The target is the GST C-terminal domain of maleylpyruvate isomerase from Ralstonia sp.

Target sequence: DADGRQRVRALAAIVGCDIHPINNRRILEYLRKTFGADEAAINAWCGTWISAGFDAYEALLAVDPKRGRYSFGDTPTLADCYLVPQVESARRFQVDLTPYPLIRAVDAACGELDAFRRAAPAAQPDSA

Starting nanobody, numbered sequentially along the chain: QVQLVESGGGSVQAGGSLRLSCAASGVTSRTLFMGWFRQAPGKQREFVAAILLGPGLTYYADSVKGRFTITRDNAKNTMYLQMDSLKPEDTAVYYCNAGDVTRGGGIEEYWGQGTQVTVSS

Modelled complex:
Amino acid sequence: DADGRQRVRALAAIVGCDIHPINNRRILEYLRKTFGADEAAINAWCGTWISAGFDAYEALLAVDPKRGRYSFGDTPTLADCYLVPQVESARRFQVDLTPYPLIRAVDAACGELDAFRRAAPAAQPDSA
Amino acid sequence: QVQLVESGGGSVQAGGSLRLSCAASGVTSRTLFMGWFRQAPGKQREFVAAILLGPGLTYYADSVKGRFTITRDNAKNTMYLQMDSLKPEDTAVYYCNAGDVTRGGGIEEYWGQGTQVTVSS
């Protein structure tokens, strides 16, 4: 319904509008090249913005009475398609996920799905 | 739009100290960093120091590590560069800079007008 579609878009926007643009490769390369940021600094940078976005995402999940097995209800939506790769990125950047039990539960449920399992970064050839 | 105004430049003898200030307006949640660059006559502008506004981390060019300290007063939107143990090779125009993230994921940089620092031997 219209309320559900708007909530799904709001969740997806946290990842796609609030996290991805700040942590994209072009910005990370600028930090490395111009300021000499090392890997610890890159992890801290990415972690700062991922944590801010996950704080908001987790809060939205916690207050939603229609929350189910996934981000919205019991069927995966666009929100889960944005969330799952972001959780994998959070792990690569060593973000502490302890504060995000609802996000972790949704990620785990998505990981049981064949389509998400095949698309997972760990199942892909190593690439840039 | 970010606007930056430097102050605090001047002349000093080698071994001396100066403190540069950069008053900023228009800083928003899209502003990623603030920093200092410098340009000596006939040379390319080079990085001096920066602070990443999210995590608060600071970075310095190798040539100034241990001698320069960048700090920021969030309440005043003012960034400082404390320059100690100055050397003649630190002579340059010093520019305050800031970078915003664009909607396309790039960086839009803003620059002040520059302040002259002259270190005599």

All structures and outcomes described here are computational predictions, and none has been tested by experiment.

## Variant 1: position 106

The variant with methionine in place of Gly106, in the binder's CDR3, is predicted to preserve affinity. Glycine only grazes target Arg26 and Ile27, whereas methionine rests against Arg26, and binder Gly105 gains a backbone hydrogen bond to that arginine. These additions bring no evident advantage, and the starting design remains the parent.

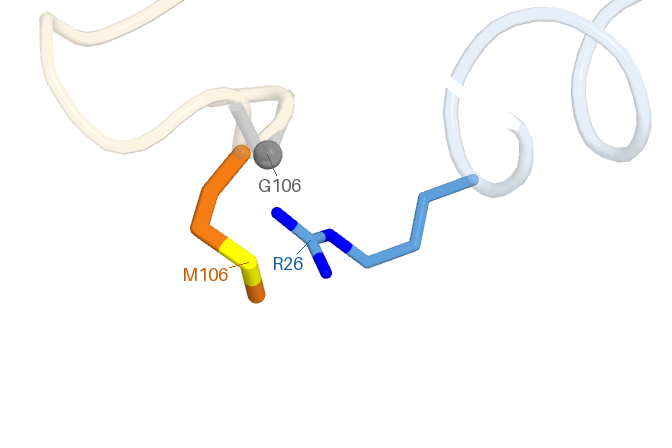
Methionine in place of Gly106 beside target Arg26, with the old side chain gray, the new one orange and the target's residues blue. These views use one predicted model apiece and draw its polar contacts as dashes; some don't hold up in repeat predictions, and the text doesn't count them.

## Variant 2: positions 33 and 54

Once tyrosine is put in place of Phe33 in CDR1 and serine in place of Gly54 in CDR2, the predicted interaction is undermined. In the parent, Phe33 lies against target Tyr30 and Phe35, while Gly54 skims target Trp45, Thr48 and Trp49. The variant has no reliable pose, so contacts cannot explain the loss, and both mutations are dropped.

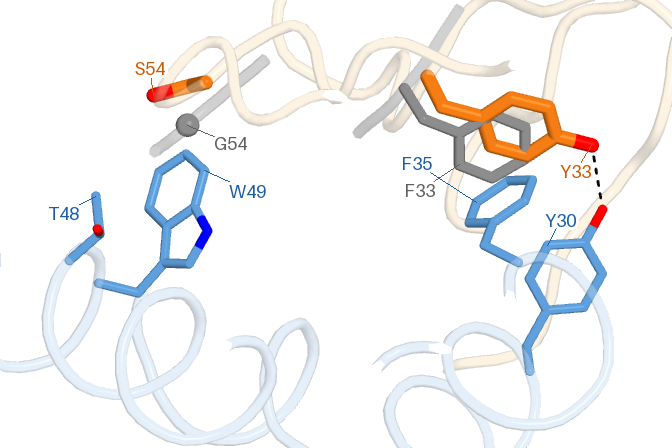
Tyrosine in place of Phe33 and serine in place of Gly54, with target Tyr30, Phe35, Thr48 and Trp49.

## Variant 3: positions 52 and 107

Introducing tyrosine in place of Leu52 in CDR2 and leucine in place of Ile107 in CDR3 is predicted to hurt binding severely. Binder Leu52 bridges target Phe35 and Trp45, and binder Ile107 meets target Ile27 and Tyr30. Tyrosine may be too bulky for the first site, but the variant cannot be placed with confidence, and either mutation could be responsible. Neither is kept.

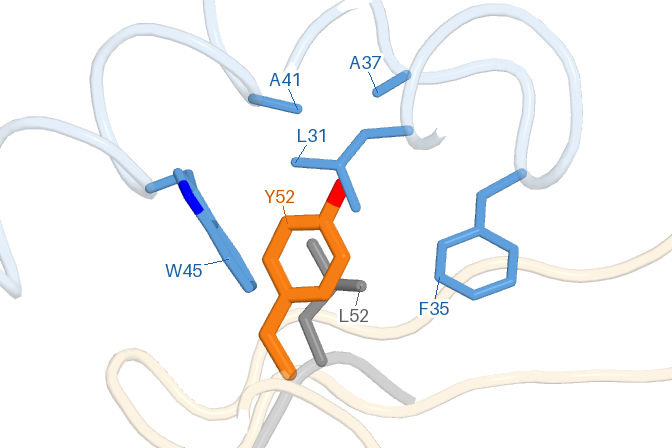
Tyrosine in place of Leu52, with target Leu31, Phe35, Ala37, Ala41 and Trp45.

## Variant 4: positions 55 and 59

Versus the parent, a CDR2 variant with asparagine in place of Pro55 and alanine in place of Tyr59 is expected to bind far worse. The proline sits against target Trp45 and Thr48, and the tyrosine covers target Phe35, Ala37 and Ala41. Removing both rings plausibly sacrifices nonpolar packing, although no dependable structure confirms this. The parent stands.

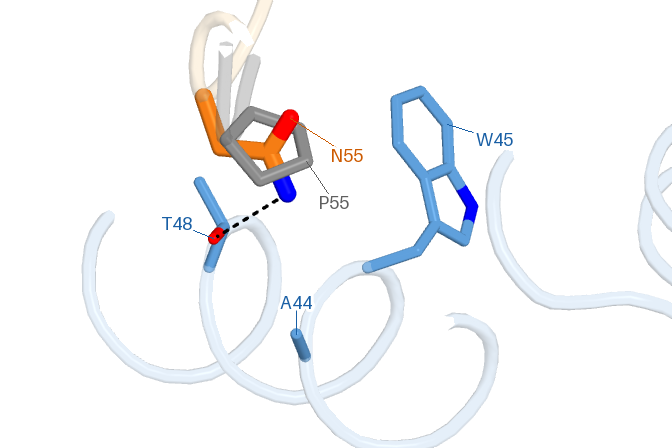
Asparagine in place of Pro55, with target Ala44, Trp45 and Thr48.

## Variant 5: positions 50 and 55

The CDR2 variant with histidine in place of Ala50 and lysine in place of Pro55 is predicted to lower affinity sharply. In the parent, Ala50 touches target Phe35, and Pro55 meets target Trp45 and Thr48. Histidine may overcrowd the space that a methyl group fills, but the new pose is uncertain and the mutations are not separated. Both are discarded.

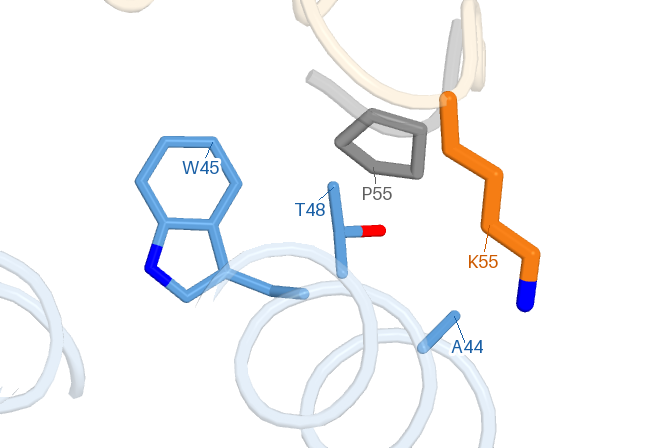
Lysine in place of Pro55, overlaid on the parent's pose, with target Ala44, Trp45 and Thr48.

## Variant 6: position 59

Once phenylalanine is put in place of Tyr59 in CDR2, the modelled interaction is strengthened. The ring still covers target Phe35, Ala37 and Ala41, so the contacts alone do not explain the gain. Only a hydroxyl is removed, which suggests that this nonpolar patch poorly accommodates a group needing water or a hydrogen-bond partner. This variant becomes the parent.

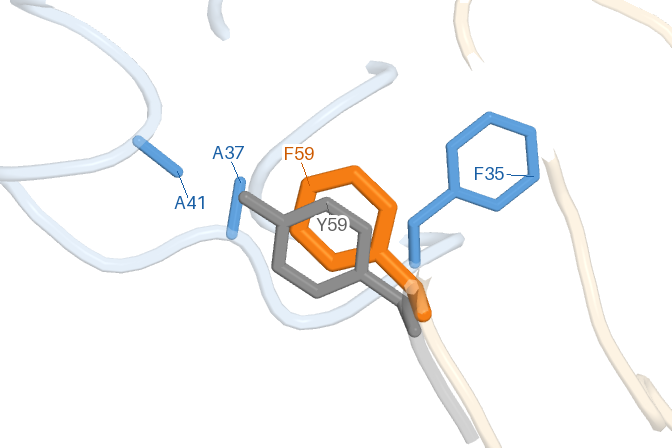
Phenylalanine in place of Tyr59, with target Phe35, Ala37 and Ala41.

## Variant 7: positions 50 and 54

Introducing methionine in place of both Ala50 and Gly54 is predicted to hurt binding greatly. Binder Met50 retains contact with target Phe35, which framework Phe37 of the binder now also reaches, and binder Met54 settles against target Thr48 and Trp49. However, binder Leu32, Leu52 and Pro55 lose their respective contacts with target Ile22, Phe35 and Trp45. The added bulk appears to displace existing packing, and the parent is retained.

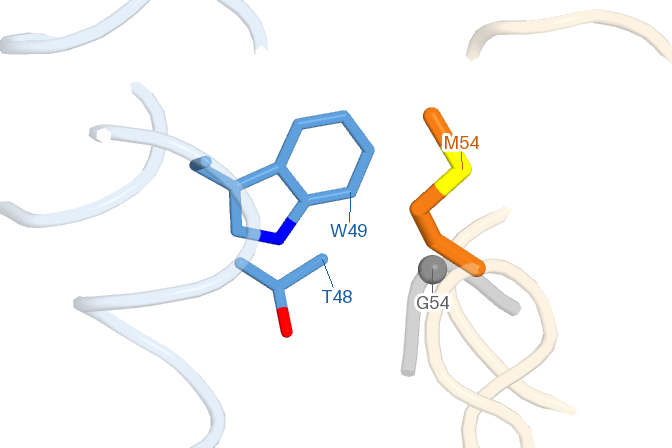
Methionine in place of Gly54, with target Thr48 and Trp49.

## Variant 8: position 50

Versus the parent, the variant with tryptophan in place of Ala50 is expected to bind far worse. The indole reaches beyond target Phe35 to Leu31 and Trp45, but the binder shifts. Although new contacts form elsewhere, binder Leu32, Leu52 and Pro55 part from target Ile27, Phe35 and Trp45, respectively. This isolated mutation, which is not kept, suggests that position 50 must stay small for the surrounding loops to seat closely.

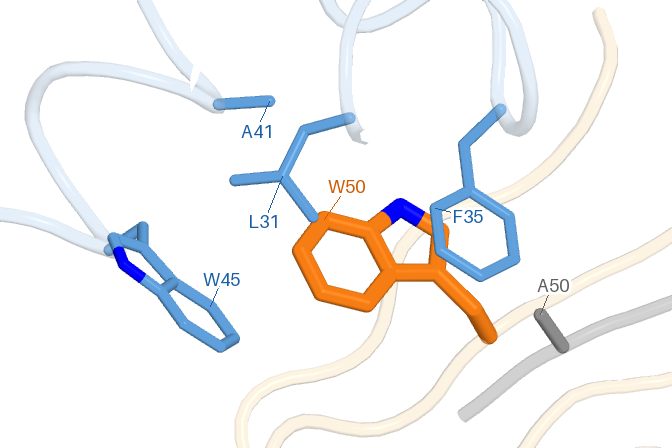
Tryptophan in place of Ala50, with target Leu31, Phe35, Ala41 and Trp45.

## Variant 9: position 33

The variant with tryptophan in place of Phe33 is predicted to leave affinity about the same. The larger ring maintains the contacts with target Tyr30 and Phe35 and extends to Leu31. This CDR1 site seems to have room for a bigger aromatic group without clearly benefiting from it, and the parent is unchanged.

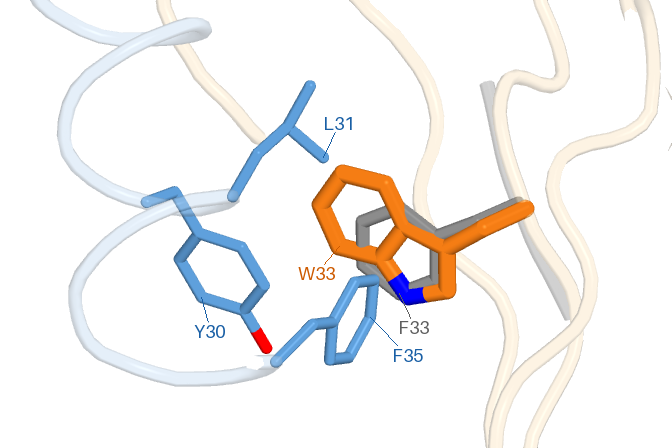
Tryptophan in place of Phe33, with target Tyr30, Leu31 and Phe35.

## Variant 10: positions 50 and 55

Once isoleucine is put in place of Ala50 and tryptophan in place of Pro55, the predicted interaction is badly undermined. No trustworthy pose shows what replaces the alanine's contact with target Phe35 or the proline's with target Trp45 and Thr48. The result fits crowding at position 50, though tryptophan may also contribute. Neither mutation is carried forward.

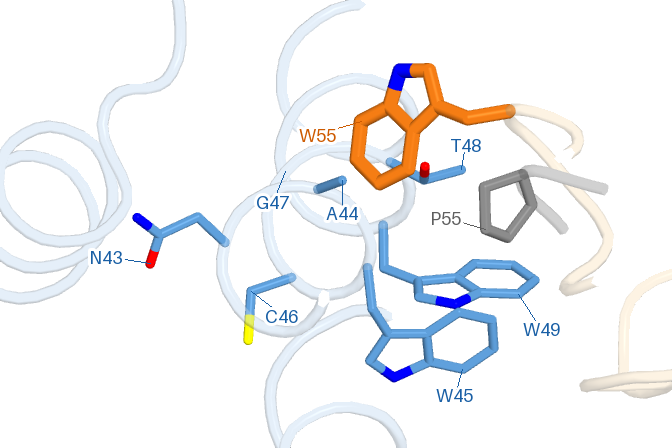
Tryptophan in place of Pro55, with the target segment from Asn43 to Trp49.

## Variant 11: positions 32 and 33

Introducing arginine in place of Leu32 and tryptophan in place of Phe33, both in CDR1, is predicted to help binding. Like leucine, arginine contacts target Ile22 and Trp45, but it exchanges Ile27 for Trp49. Binder Trp33 again adds target Leu31, and the backbone hydrogen bond to target Arg26 passes from binder Gly104 to Gly105.

Since Trp33 alone is neutral, the gain probably depends on Arg32, by itself or together with its neighbour. Its flat, polar end group may suit the target's tryptophan rings. Both mutations enter the parent.

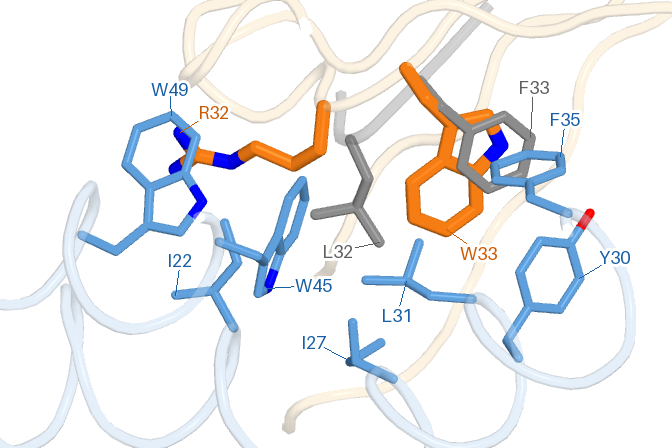
Arginine in place of Leu32 and tryptophan in place of Phe33, with target Ile22, Ile27, Tyr30, Leu31, Phe35, Trp45 and Trp49.

## Variant 12: positions 54 and 102

Versus the parent, the variant with leucine in place of Gly54 and aspartate in place of Thr102 is expected to bind about equally well. Leucine makes fuller contact with target Trp49 than glycine does, while binder Pro55 trades target Thr48 for Ala44. In CDR3, aspartate loses the threonine's marginal contact with target Pro21. Both mutations appear tolerated, but neither is adopted.

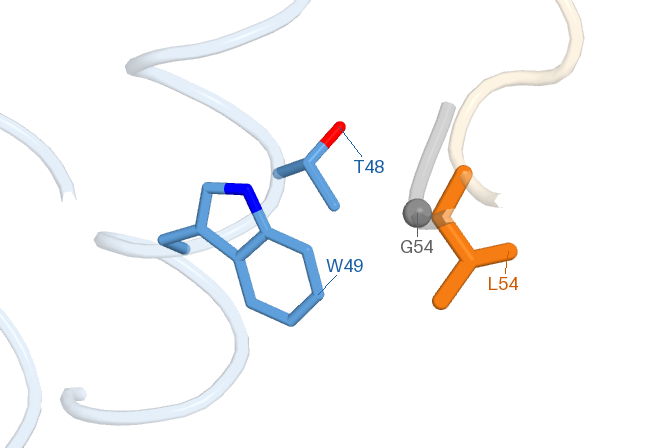
Leucine in place of Gly54, with target Thr48 and Trp49.

## Variant 13: position 102

The variant with serine in place of Thr102 is predicted to preserve affinity. Either residue merely brushes target Pro21, so the missing methyl group probably contributes little at this edge of the interface. The parent keeps threonine.

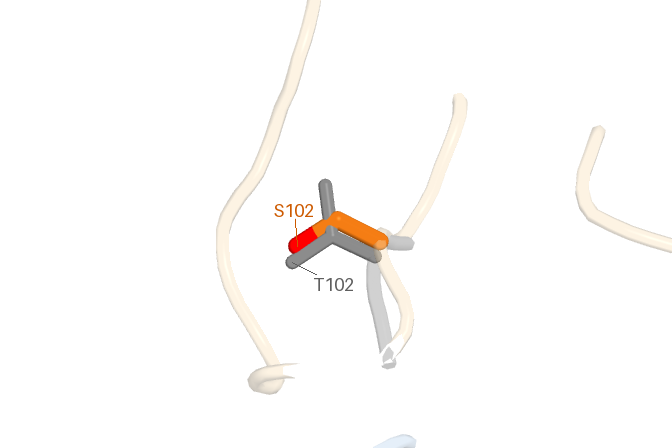
Serine in place of Thr102, with no target residue near enough to be drawn.

## Variant 14: positions 54 and 55

Once lysine is put in place of Gly54 and glutamine in place of Pro55, the modelled interaction is strengthened. Where glycine scarcely reaches the target, lysine lies against its Trp49, an aromatic surface that can suit a long cationic chain. Glutamine preserves the proline's packing with target Trp45 and Thr48 and adds a hydrogen bond to Thr48. Either change or both could account for the gain, and the pair joins the parent.

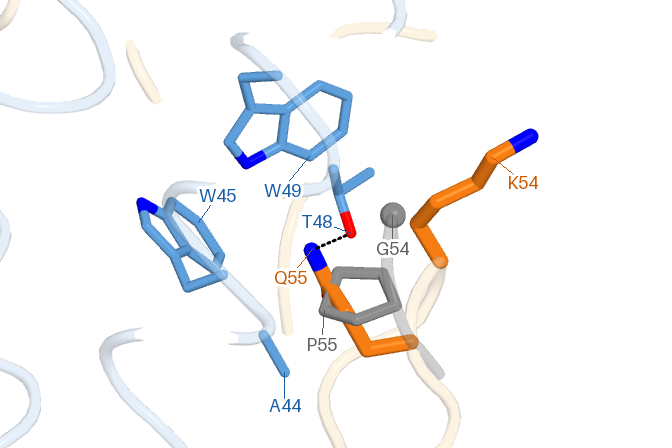
Lysine in place of Gly54 and glutamine in place of Pro55, with target Ala44, Trp45, Thr48 and Trp49.

## Variant 15: positions 57 and 101

Introducing isoleucine in place of both Leu57 in CDR2 and Val101 in CDR3 is predicted to be neutral for binding. Binder residue 57 still meets target Ala41, and residue 101 adds target Trp45 to its contacts with Ile22 and Ile27. Binder Trp33 meanwhile loses Trp45, so the gain and loss may cancel. The parent is retained.

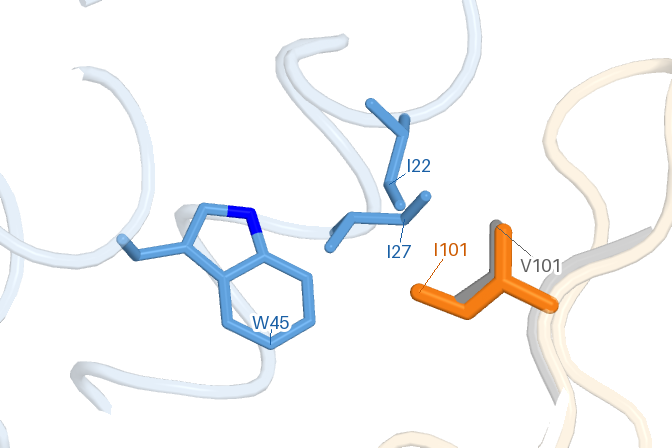
Isoleucine in place of Val101, with target Ile22, Ile27 and Trp45.

## Variant 16: positions 54 and 105

Versus the parent, the variant with leucine in place of both Lys54 and Gly105 is expected to bind far worse. Binder Leu54 stays against target Trp49. In CDR3, however, the backbone hydrogen bonds from Gly105 to target Asn24 and Arg26 give way to a glancing contact with Arg26, and binder Trp33 and Leu52 both lose target Trp45. Glycine may permit a loop shape that leucine disfavors, although removing the lysine could also matter. Both mutations are rejected.

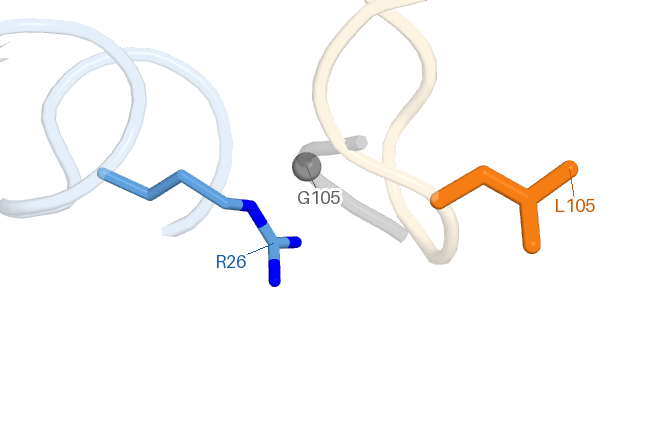
Leucine in place of Gly105 near target Arg26, with the parent overlaid on the new pose.

## Variant 17: positions 32 and 103

The variant with histidine in place of Arg32 and glutamine in place of Arg103 is predicted to maintain affinity. Histidine keeps the contacts with target Ile22, Trp45 and Trp49, suggesting that a planar polar group can serve here without a full positive charge. Binder residue 103 stays peripheral, grazing target Pro21 but no longer Cys17, and binder Val101 gains target Trp45. The parent keeps both arginines.

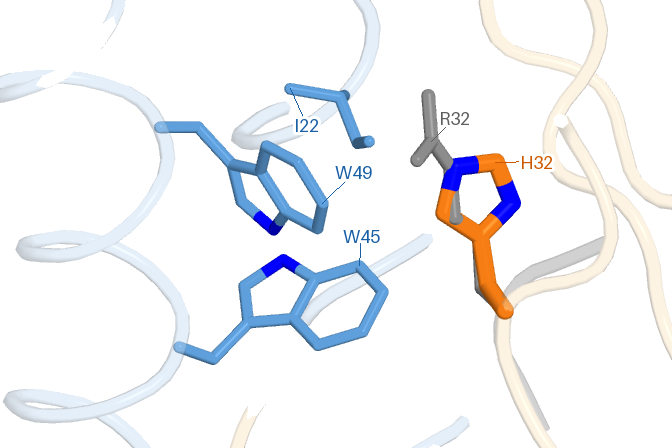
Histidine in place of Arg32, with target Ile22, Trp45 and Trp49.

## Variant 18: positions 52 and 59

Once lysine is put in place of Leu52 and glycine in place of Phe59, the predicted interaction is severely undermined. Both parent residues press against target Phe35, with leucine also reaching target Trp45 and phenylalanine covering target Ala37 and Ala41. Adding a charge and deleting a ring probably disrupts this hydrophobic cluster, though the variant yields no reliable pose. The parent stands.

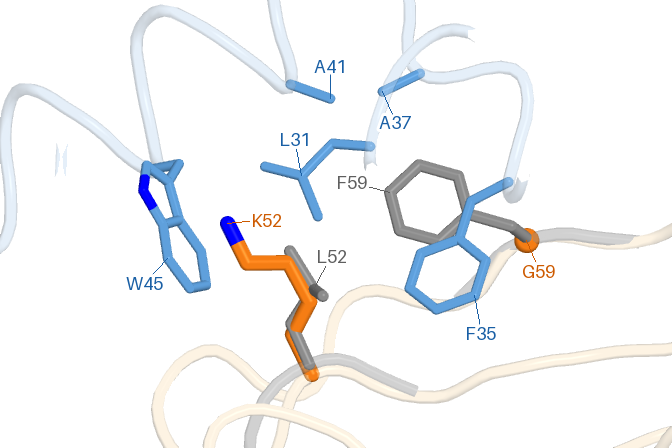
Lysine in place of Leu52 and glycine in place of Phe59, overlaid on the parent's pose, with target Leu31, Phe35, Ala37, Ala41 and Trp45.

## The final design and the target's preferences

The best design overall is variant 14: QVQLVESGGGSVQAGGSLRLSCAASGVTSRTRWMGWFRQAPGKQREFVAAILLKQGLTFYADSVKGRFTITRDNAKNTMYLQMDSLKPEDTAVYYCNAGDVTRGGGIEEYWGQGTQVTVSS

It differs from the starting nanobody by Arg32, Trp33, Lys54, Gln55 and Phe59, and is predicted to bind far better, through a confidently modelled interface.

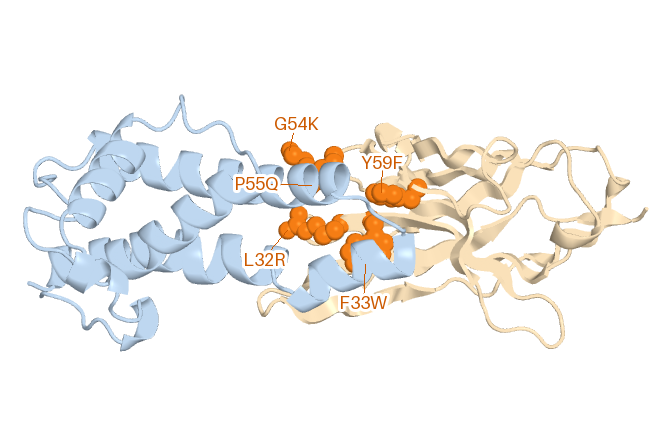
The final complex, with the target pale blue, the binder pale orange and the side chains that differ from the start as orange spheres.

The predictions favor a binder that surrounds target Phe35 with closely fitting nonpolar side chains: phenylalanine or tryptophan at 33, alanine at 50, leucine at 52 and phenylalanine rather than tyrosine at 59. Binder Phe37, Phe47 and Leu57 complete this surface against target Thr34, Phe35 and Ala41, respectively. Around target Trp45, Thr48 and Trp49, the favored binder residues combine packing with polarity, namely arginine or histidine at 32 and lysine at 54 paired with glutamine at 55. In CDR3, the favored designs keep aliphatic residues at 101 and 107 against target Ile27, Glu109 hydrogen-bonded to target Tyr30, and the Gly105 backbone bonded to target Asn24 and Arg26. Binder positions 102, 103 and 106 seem to matter little.

The clearest thing to avoid is bulk at binder position 50, where every larger residue tried accompanies a large predicted loss in binding. Replacing binder Leu52 or Gly105, or removing the ring at 59, also appears costly, although that evidence comes from paired mutations. Additional contacts are not enough in themselves, and the predictions favor side chains that leave the packing around target Phe35 and Trp45 intact.